The starting design is a nanobody set against a largely helical face of a bacterial HPt domain-containing protein. Structures and binding changes alike are computed, not measured in the laboratory.

Target: MSDTPLLSVEETLERMSGDRDLLSSLFQLYMDDAPKKLRNLDEYADQGDFYQIERIAHSLKGASATVGATRLCQLAAELEKAAKAGSQEQMALLRSELGLTCDQTLESMREFCAGS

Starting nanobody, numbered sequentially rather than by an antibody scheme: QVQLVESGGGSVQAGGSLRLSCAASGSVDSIYDMGWFRQAPGKEREGVAALLTGLGAPYYANSVKGRFTVSLDNAKNTVYLQMNSLKPEDTALYYCAASTDNKVTKLSLSKFQYWGQGTQVTVSA

Computed backbone of the complex, before any changes:
Amino acid sequence: MSDTPLLSVEETLERMSGDRDLLSSLFQLYMDDAPKKLRNLDEYADQGDFYQIERIAHSLKGASATVGATRLCQLAAELEKAAKAGSQEQMALLRSELGLTCDQTLESMREFCAGS
Amino acid sequence: QVQLVESGGGSVQAGGSLRLSCAASGSVDSIYDMGWFRQAPGKEREGVAALLTGLGAPYYANSVKGRFTVSLDNAKNTVYLQMNSLKPEDTALYYCAASTDNKVTKLSLSKFQYWGQGTQVTVSA
């Protein structure tokens, strides 16, 4: 977990055939999208809707994998698993860690987009 | 392990609209991209539009940009293609496709592993 980078930029660029403009565009979409997903996640958690938590965690996992947000991808996968298992204490811990990690990840994305 | 079923094809006059649907079932959690390809008689299959399912980020062939819209209903694992301002050259068999590879594709045939049987779109002058 702590050894996983926030962003795997070089690997992700390679998957995009070196297209830095495409990656920057996807980071901008992610920076808009991920906070919305986390807000929806909190709403579903307040409702006790484990199925919707699982669905949003799966969606965040896919979005994170696409842009190379590797740590968020791992956390989202763990949240998806915890939601399937109905493990409320684990879900609460992962939601907190997701929030902090998302803030750090978006900052790194902003730096990438500004430095191009 | 992924099954794709298209619907919504048909005949329309030039300038008209059609909406294609593609429902995915099976191992749908493995899907990173979904989209549409088409094949006109005597031509090679070509990409039309696709999206990254996690971000809902669409990408389009130049020939359809501004006329076609791809979208996703995550709850139903269904991708749609809204086709407006149809032209006779849009006449083709339209295929739904899905990829389980997390590489970000442009509209490359080799990236997509799962295919539907196709739905016919015919646009008359």

In CDR1, D29 forms a salt bridge with target R55 and a backbone hydrogen bond to target H58. In CDR2, L52 rests on target L26, and L55 lies against target Y30, A63 and T66. In CDR3, N102 makes a backbone hydrogen bond to target R15, and V104 meets target M16. Mutations are all in the nanobody, and each variant is compared with its parent, the best design so far.

The first variant pairs L52V with L55M, and the predicted consequence for complex formation is a loss. Both leucines contact the target in the parent, whereas the variant cannot be placed reliably. Valine is shorter and methionine more flexible, so greasiness alone may not be enough here.

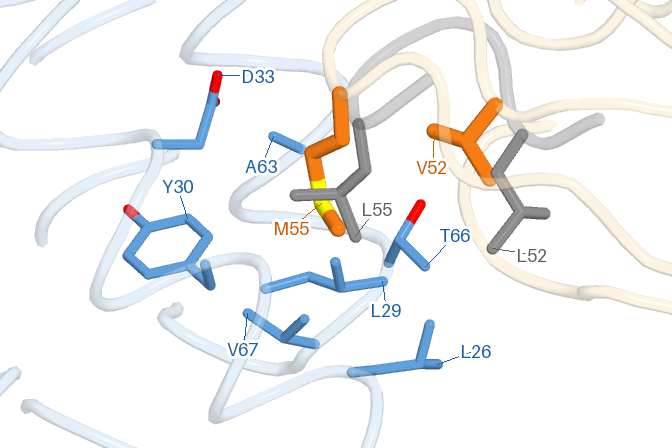
L52V and L55M near target L26, Y30, A63 and T66, with old side chains gray, new ones orange and target residues blue. In every panel, a dashed line is a polar contact in that particular model; the text follows the consensus of the predictions, so the two can differ.

Against the target, L52T with L55Y makes for a much worse predicted binder. Again no dependable pose emerges. Threonine brings a hydroxyl toward target L26, and tyrosine may be too bulky for the space by target Y30, A63 and T66. Either could be responsible.

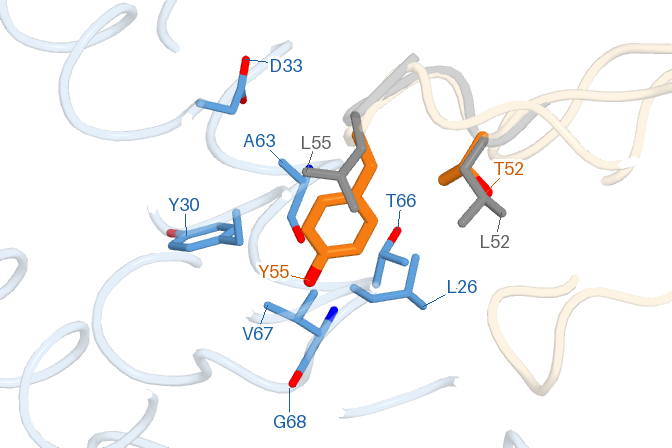
L52T and L55Y, laid onto the parent's pose, near target L26, Y30, A63 and T66.

If A57Y and V104Q were made, binding would probably be greatly improved. In CDR2, A57 only grazes target L26 and L29, while the tyrosine covers both and reaches L22. In CDR3, Q104 keeps the contact with target M16 and adds backbone hydrogen bonds with target R15 and S17. Burying the leucines and securing the backbone could both contribute, outweighing the lost packing of binder D29 on target H58. This variant becomes the parent.

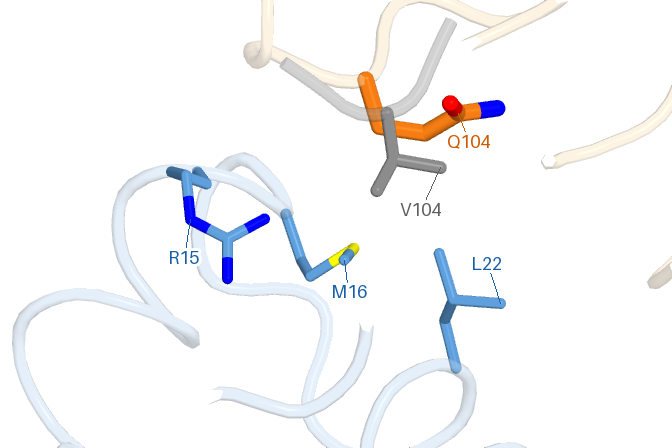
V104Q near target R15, M16 and L22, with the old binder laid onto the new pose.

What G54L with Y57M does to predicted binding is reduce it sharply. The variant has no trustworthy pose. Methionine gives up the flat ring that covers the target's leucines, and leucine adds bulk in CDR2 where G54 skims target G62, A63 and T66.

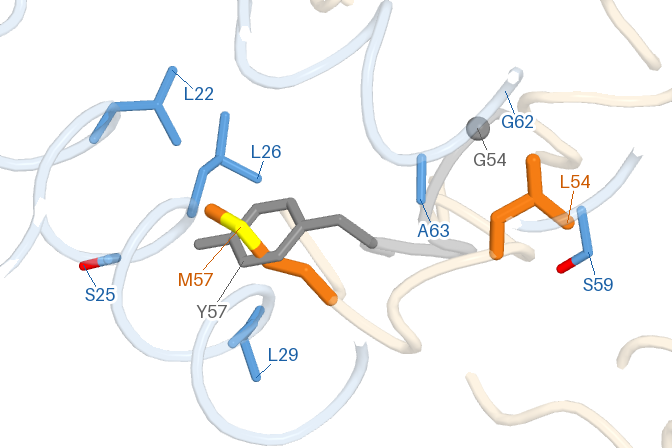
G54L and Y57M near target L22, L26, L29, G62 and A63.

For L55T with N102Y, the computed consequence is a large loss. In the parent, L55 touches target L26, Y30, A63 and T66, and N102 lies against target R15. The variant's placement is uncertain, but a short, polar threonine would plausibly leave the leucine's site underfilled, and tyrosine may crowd the arginine.

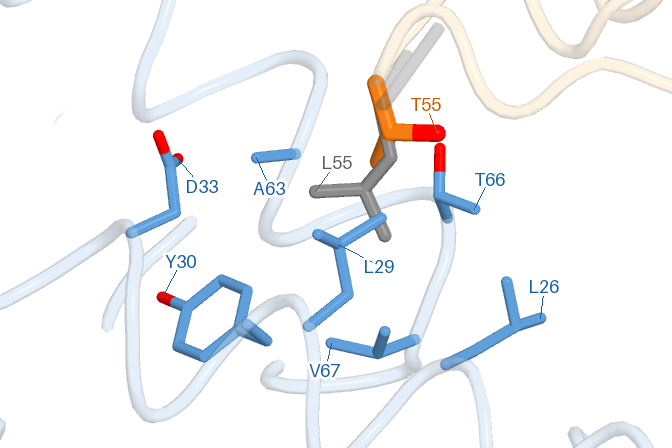
L55T, laid onto the parent's pose, near target L26, Y30, A63 and T66.

T53I with Y57F makes for a far poorer binder in the model. Binder position 53 has no lasting target contact before or after. F57 retains target L22, L26 and L29 and adds S25, while binder L55 gains target L29, so the contacts do not explain the drop. The missing hydroxyl might matter, or isoleucine might disturb CDR2.

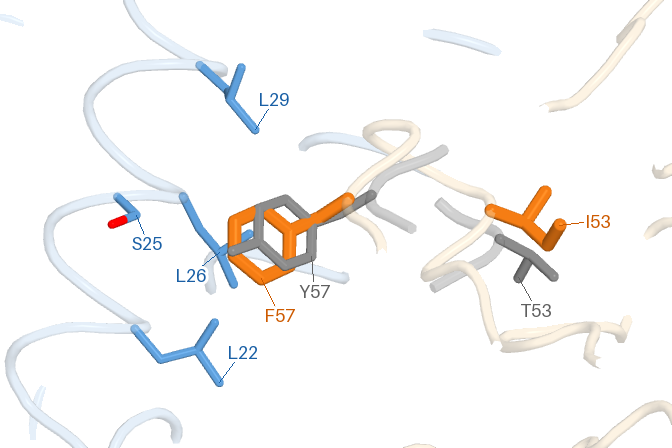
T53I and Y57F, with target L22, S25, L26 and L29.

With Y32W and K103R, binding would probably be improved. Y32 in CDR1 makes no consistent contact, but the larger tryptophan reaches target R15, A65 and T66. R103 only brushes target R15, much as the lysine does. Elsewhere, binder D29 gains a hydrogen bond to target H58, L52 reaches target T66 and L55 reaches target L29, while Q104 loses its packing on target M16. The indole is the more visible explanation, though it is not tested alone. Both mutations are carried forward.

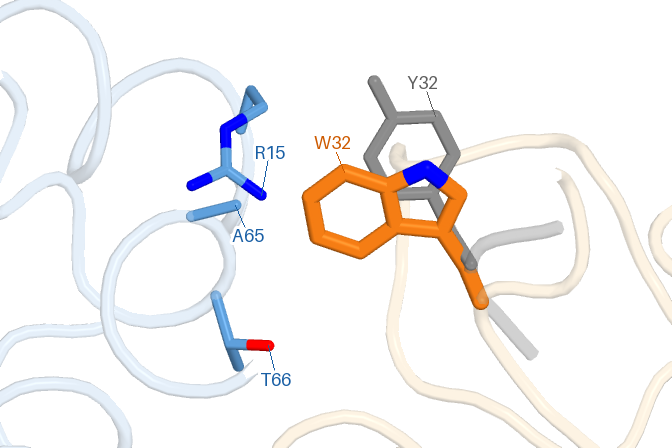
Y32W near target R15, A65 and T66.

The effect of D29G with G54R is to reduce predicted binding. Glycine at 29 gives up the hydrogen bond to target H58. R54 rests on target G62, replacing a backbone hydrogen bond between G54 and target A63. Binder N102 gains a backbone hydrogen bond to target R15, but W32, L52 and L55 lose target R15, T66 and Y30, respectively. The arginine may be nudging the loops away from the surface.

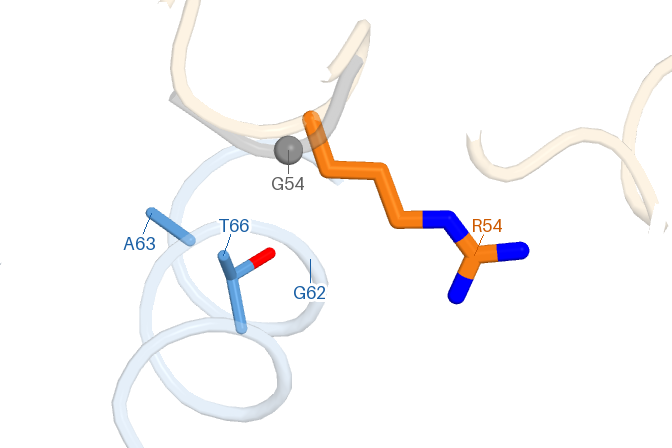
G54R near target G62, A63 and T66.

G54Y with N102D brings a predicted loss in complex formation. Y54 lies on target G62 and A63, again in place of the backbone hydrogen bond, and binder W32 and L52 again lose target R15 and T66. Binder D29 now bonds to target H58 through backbone. Aspartate might seem a natural partner for target R15, yet D102 makes less contact than the asparagine. The shared losses suggest that position 54 has little room for a large side chain.

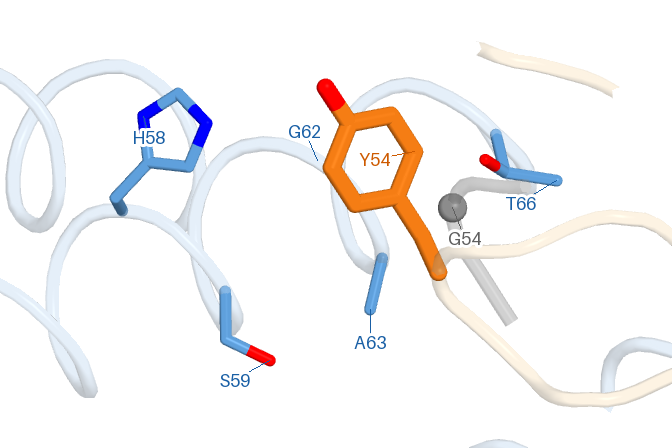
G54Y near target H58, G62, A63 and T66.

D29L with Y57M makes for a much weaker predicted binder. The model finds no settled pose. Leucine cannot reproduce the aspartate's side-chain hydrogen bonding at target H58, and methionine again removes the ring from the target's leucine patch, which now includes contact with S25.

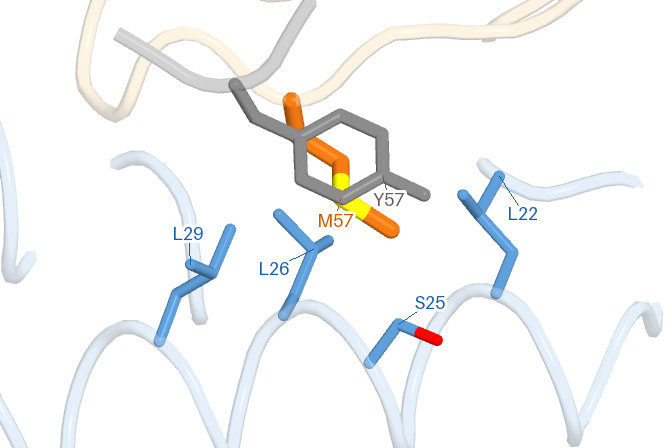
Y57M near target L22, S25, L26 and L29.

If L52Y and Y57S were made, binding would probably be severely compromised. The parent's L52 sits on target L26 and T66, but the variant cannot be located with confidence. Serine is too small to cover the leucines under Y57, which could account for the result and leaves the tyrosine at 52 hard to judge.

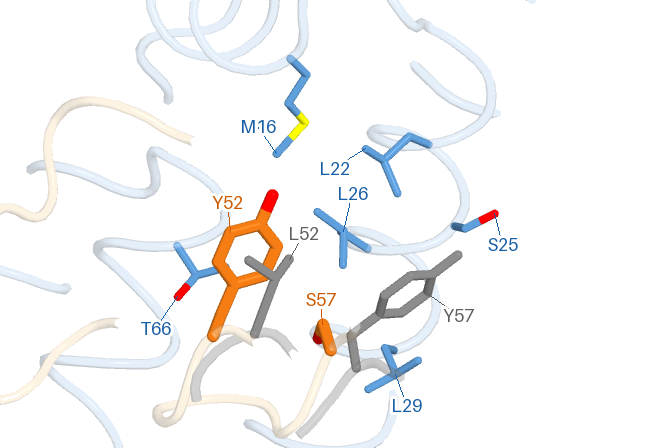
L52Y and Y57S near target M16, L22, L26, L29 and T66.

What G54H with Y57V does to computed binding is cut it steeply. No reliable pose is available. Histidine puts a ring where glycine approaches the backbone of target A63, and valine, although hydrophobic, probably lacks the reach to span target L22 to L29.

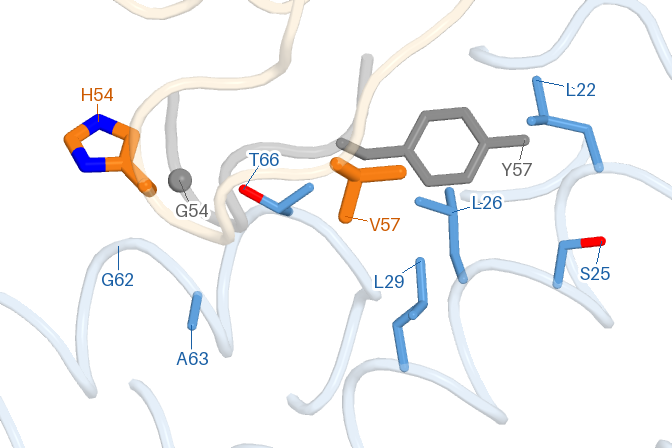
G54H and Y57V near target L22, L26, L29, G62 and A63.

For L55A with Y57R, the predicted consequence is a heavy loss. The variant's position on the target is unresolved. Alanine removes most of the side chain that meets target L26, L29, Y30, A63 and T66, while arginine brings a charge to the neighboring leucines. Both changes plausibly erode one continuous nonpolar contact.

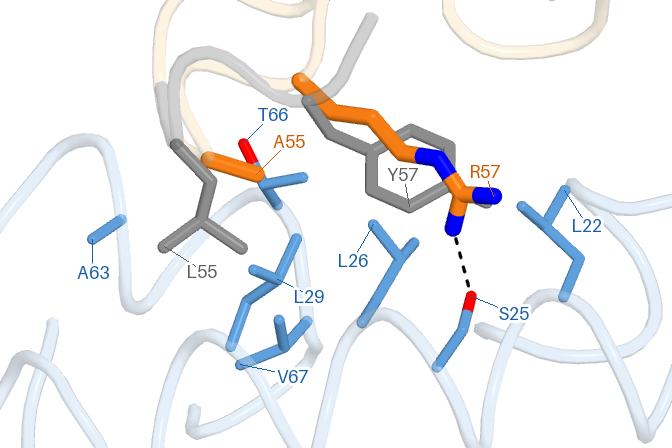
L55A and Y57R near target L22, L26, L29, A63 and T66.

D33H with L52W makes for a much better predicted binder. Binder position 33 in CDR1 has no stable target contact as either residue. W52 keeps target T66 and trades L26 for M16, whose flexible side chain suits an aromatic face. CDR3 appears to settle too: N102 gains a backbone hydrogen bond to target R15, R103 lies against that arginine, and Q104 bonds to the backbone of target M16. In exchange, binder W32 leaves target R15 and T66, and T105 leaves target L22. The tryptophan offers the more direct explanation, but the histidine may help indirectly. This variant becomes the parent.

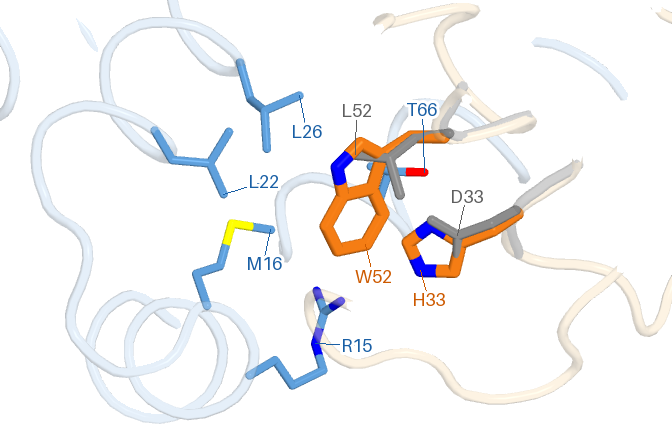
D33H and L52W, with target R15, M16, L22, L26 and T66.

With Y57L and R103K, binding would probably be badly compromised. L57 holds target L26 and L29 but no longer reaches L22 or S25. K103 still lies against target R15, so the reduced coverage at 57 is the likelier cause.

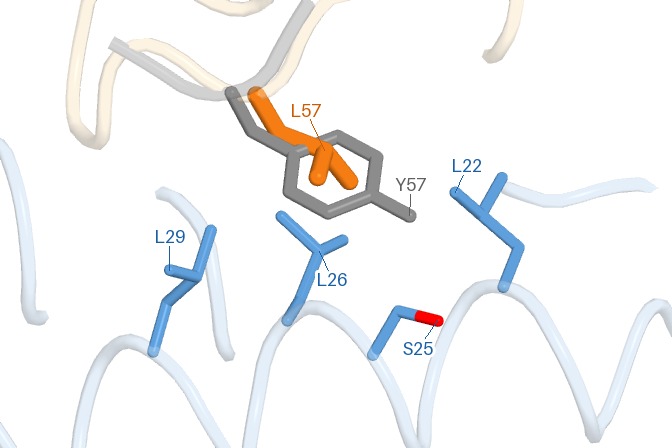
Y57L near target L22, S25, L26 and L29.

The effect of W32Y with L55Y is to lower predicted binding greatly. The variant lacks a credible pose. Tyrosine at 32 may fall short of target A65, which the tryptophan touches, and tyrosine at 55 may again overfill the site beside target Y30, A63 and T66.

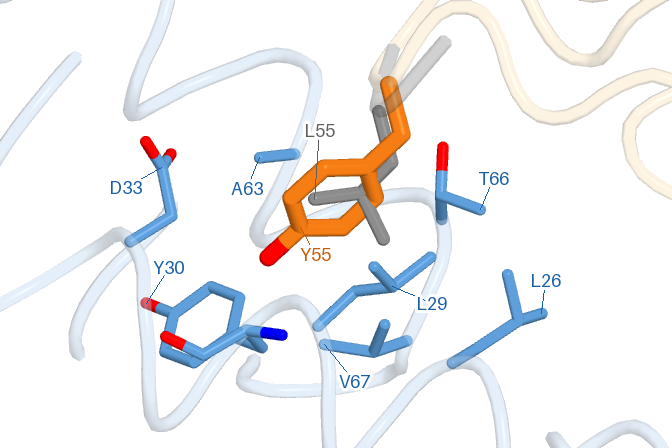
L55Y near target L29, Y30, A63 and T66.

The best design overall carries Y32W, D33H, L52W, A57Y, K103R and V104Q. It is predicted to bind far better than the start, with a confidently modelled interface.

Final nanobody: QVQLVESGGGSVQAGGSLRLSCAASGSVDSIWHMGWFRQAPGKEREGVAALWTGLGYPYYANSVKGRFTVSLDNAKNTVYLQMNSLKPEDTALYYCAASTDNRQTKLSLSKFQYWGQGTQVTVSA

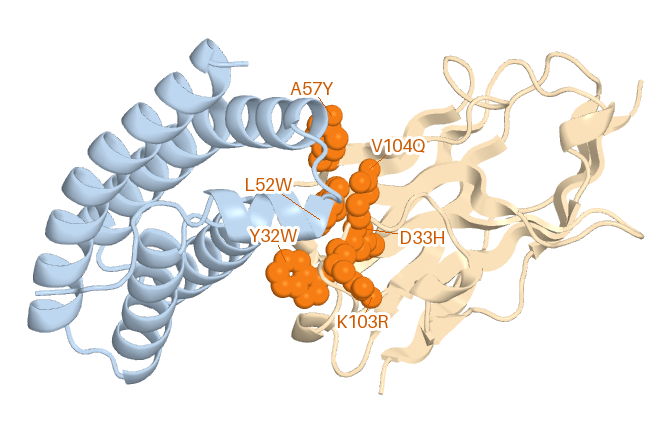
The final complex, with the target pale blue, the binder pale orange and side chains that differ from the start as orange spheres.

The predictions favor a closely fitted hydrophobic CDR2: tyrosine at 57 across target L22, S25, L26 and L29, leucine at 55 against target L29, Y30, A63 and T66, and tryptophan at 52 on target M16 and T66. Around it, they favor aspartate at 29 for target H58, tryptophan at 32 for target A65, and a polar CDR3 in which N102, R103 and Q104 engage target R15 and M16 through packing and backbone hydrogen bonds. Histidine at 33 accompanies a large gain without a steady contact of its own.

They disfavor bulk in place of binder G54 and every tested replacement of L55 or Y57, even the conservative ones. Because all mutations come in pairs, these preferences are inferences, best supported where the same position recurs with different partners.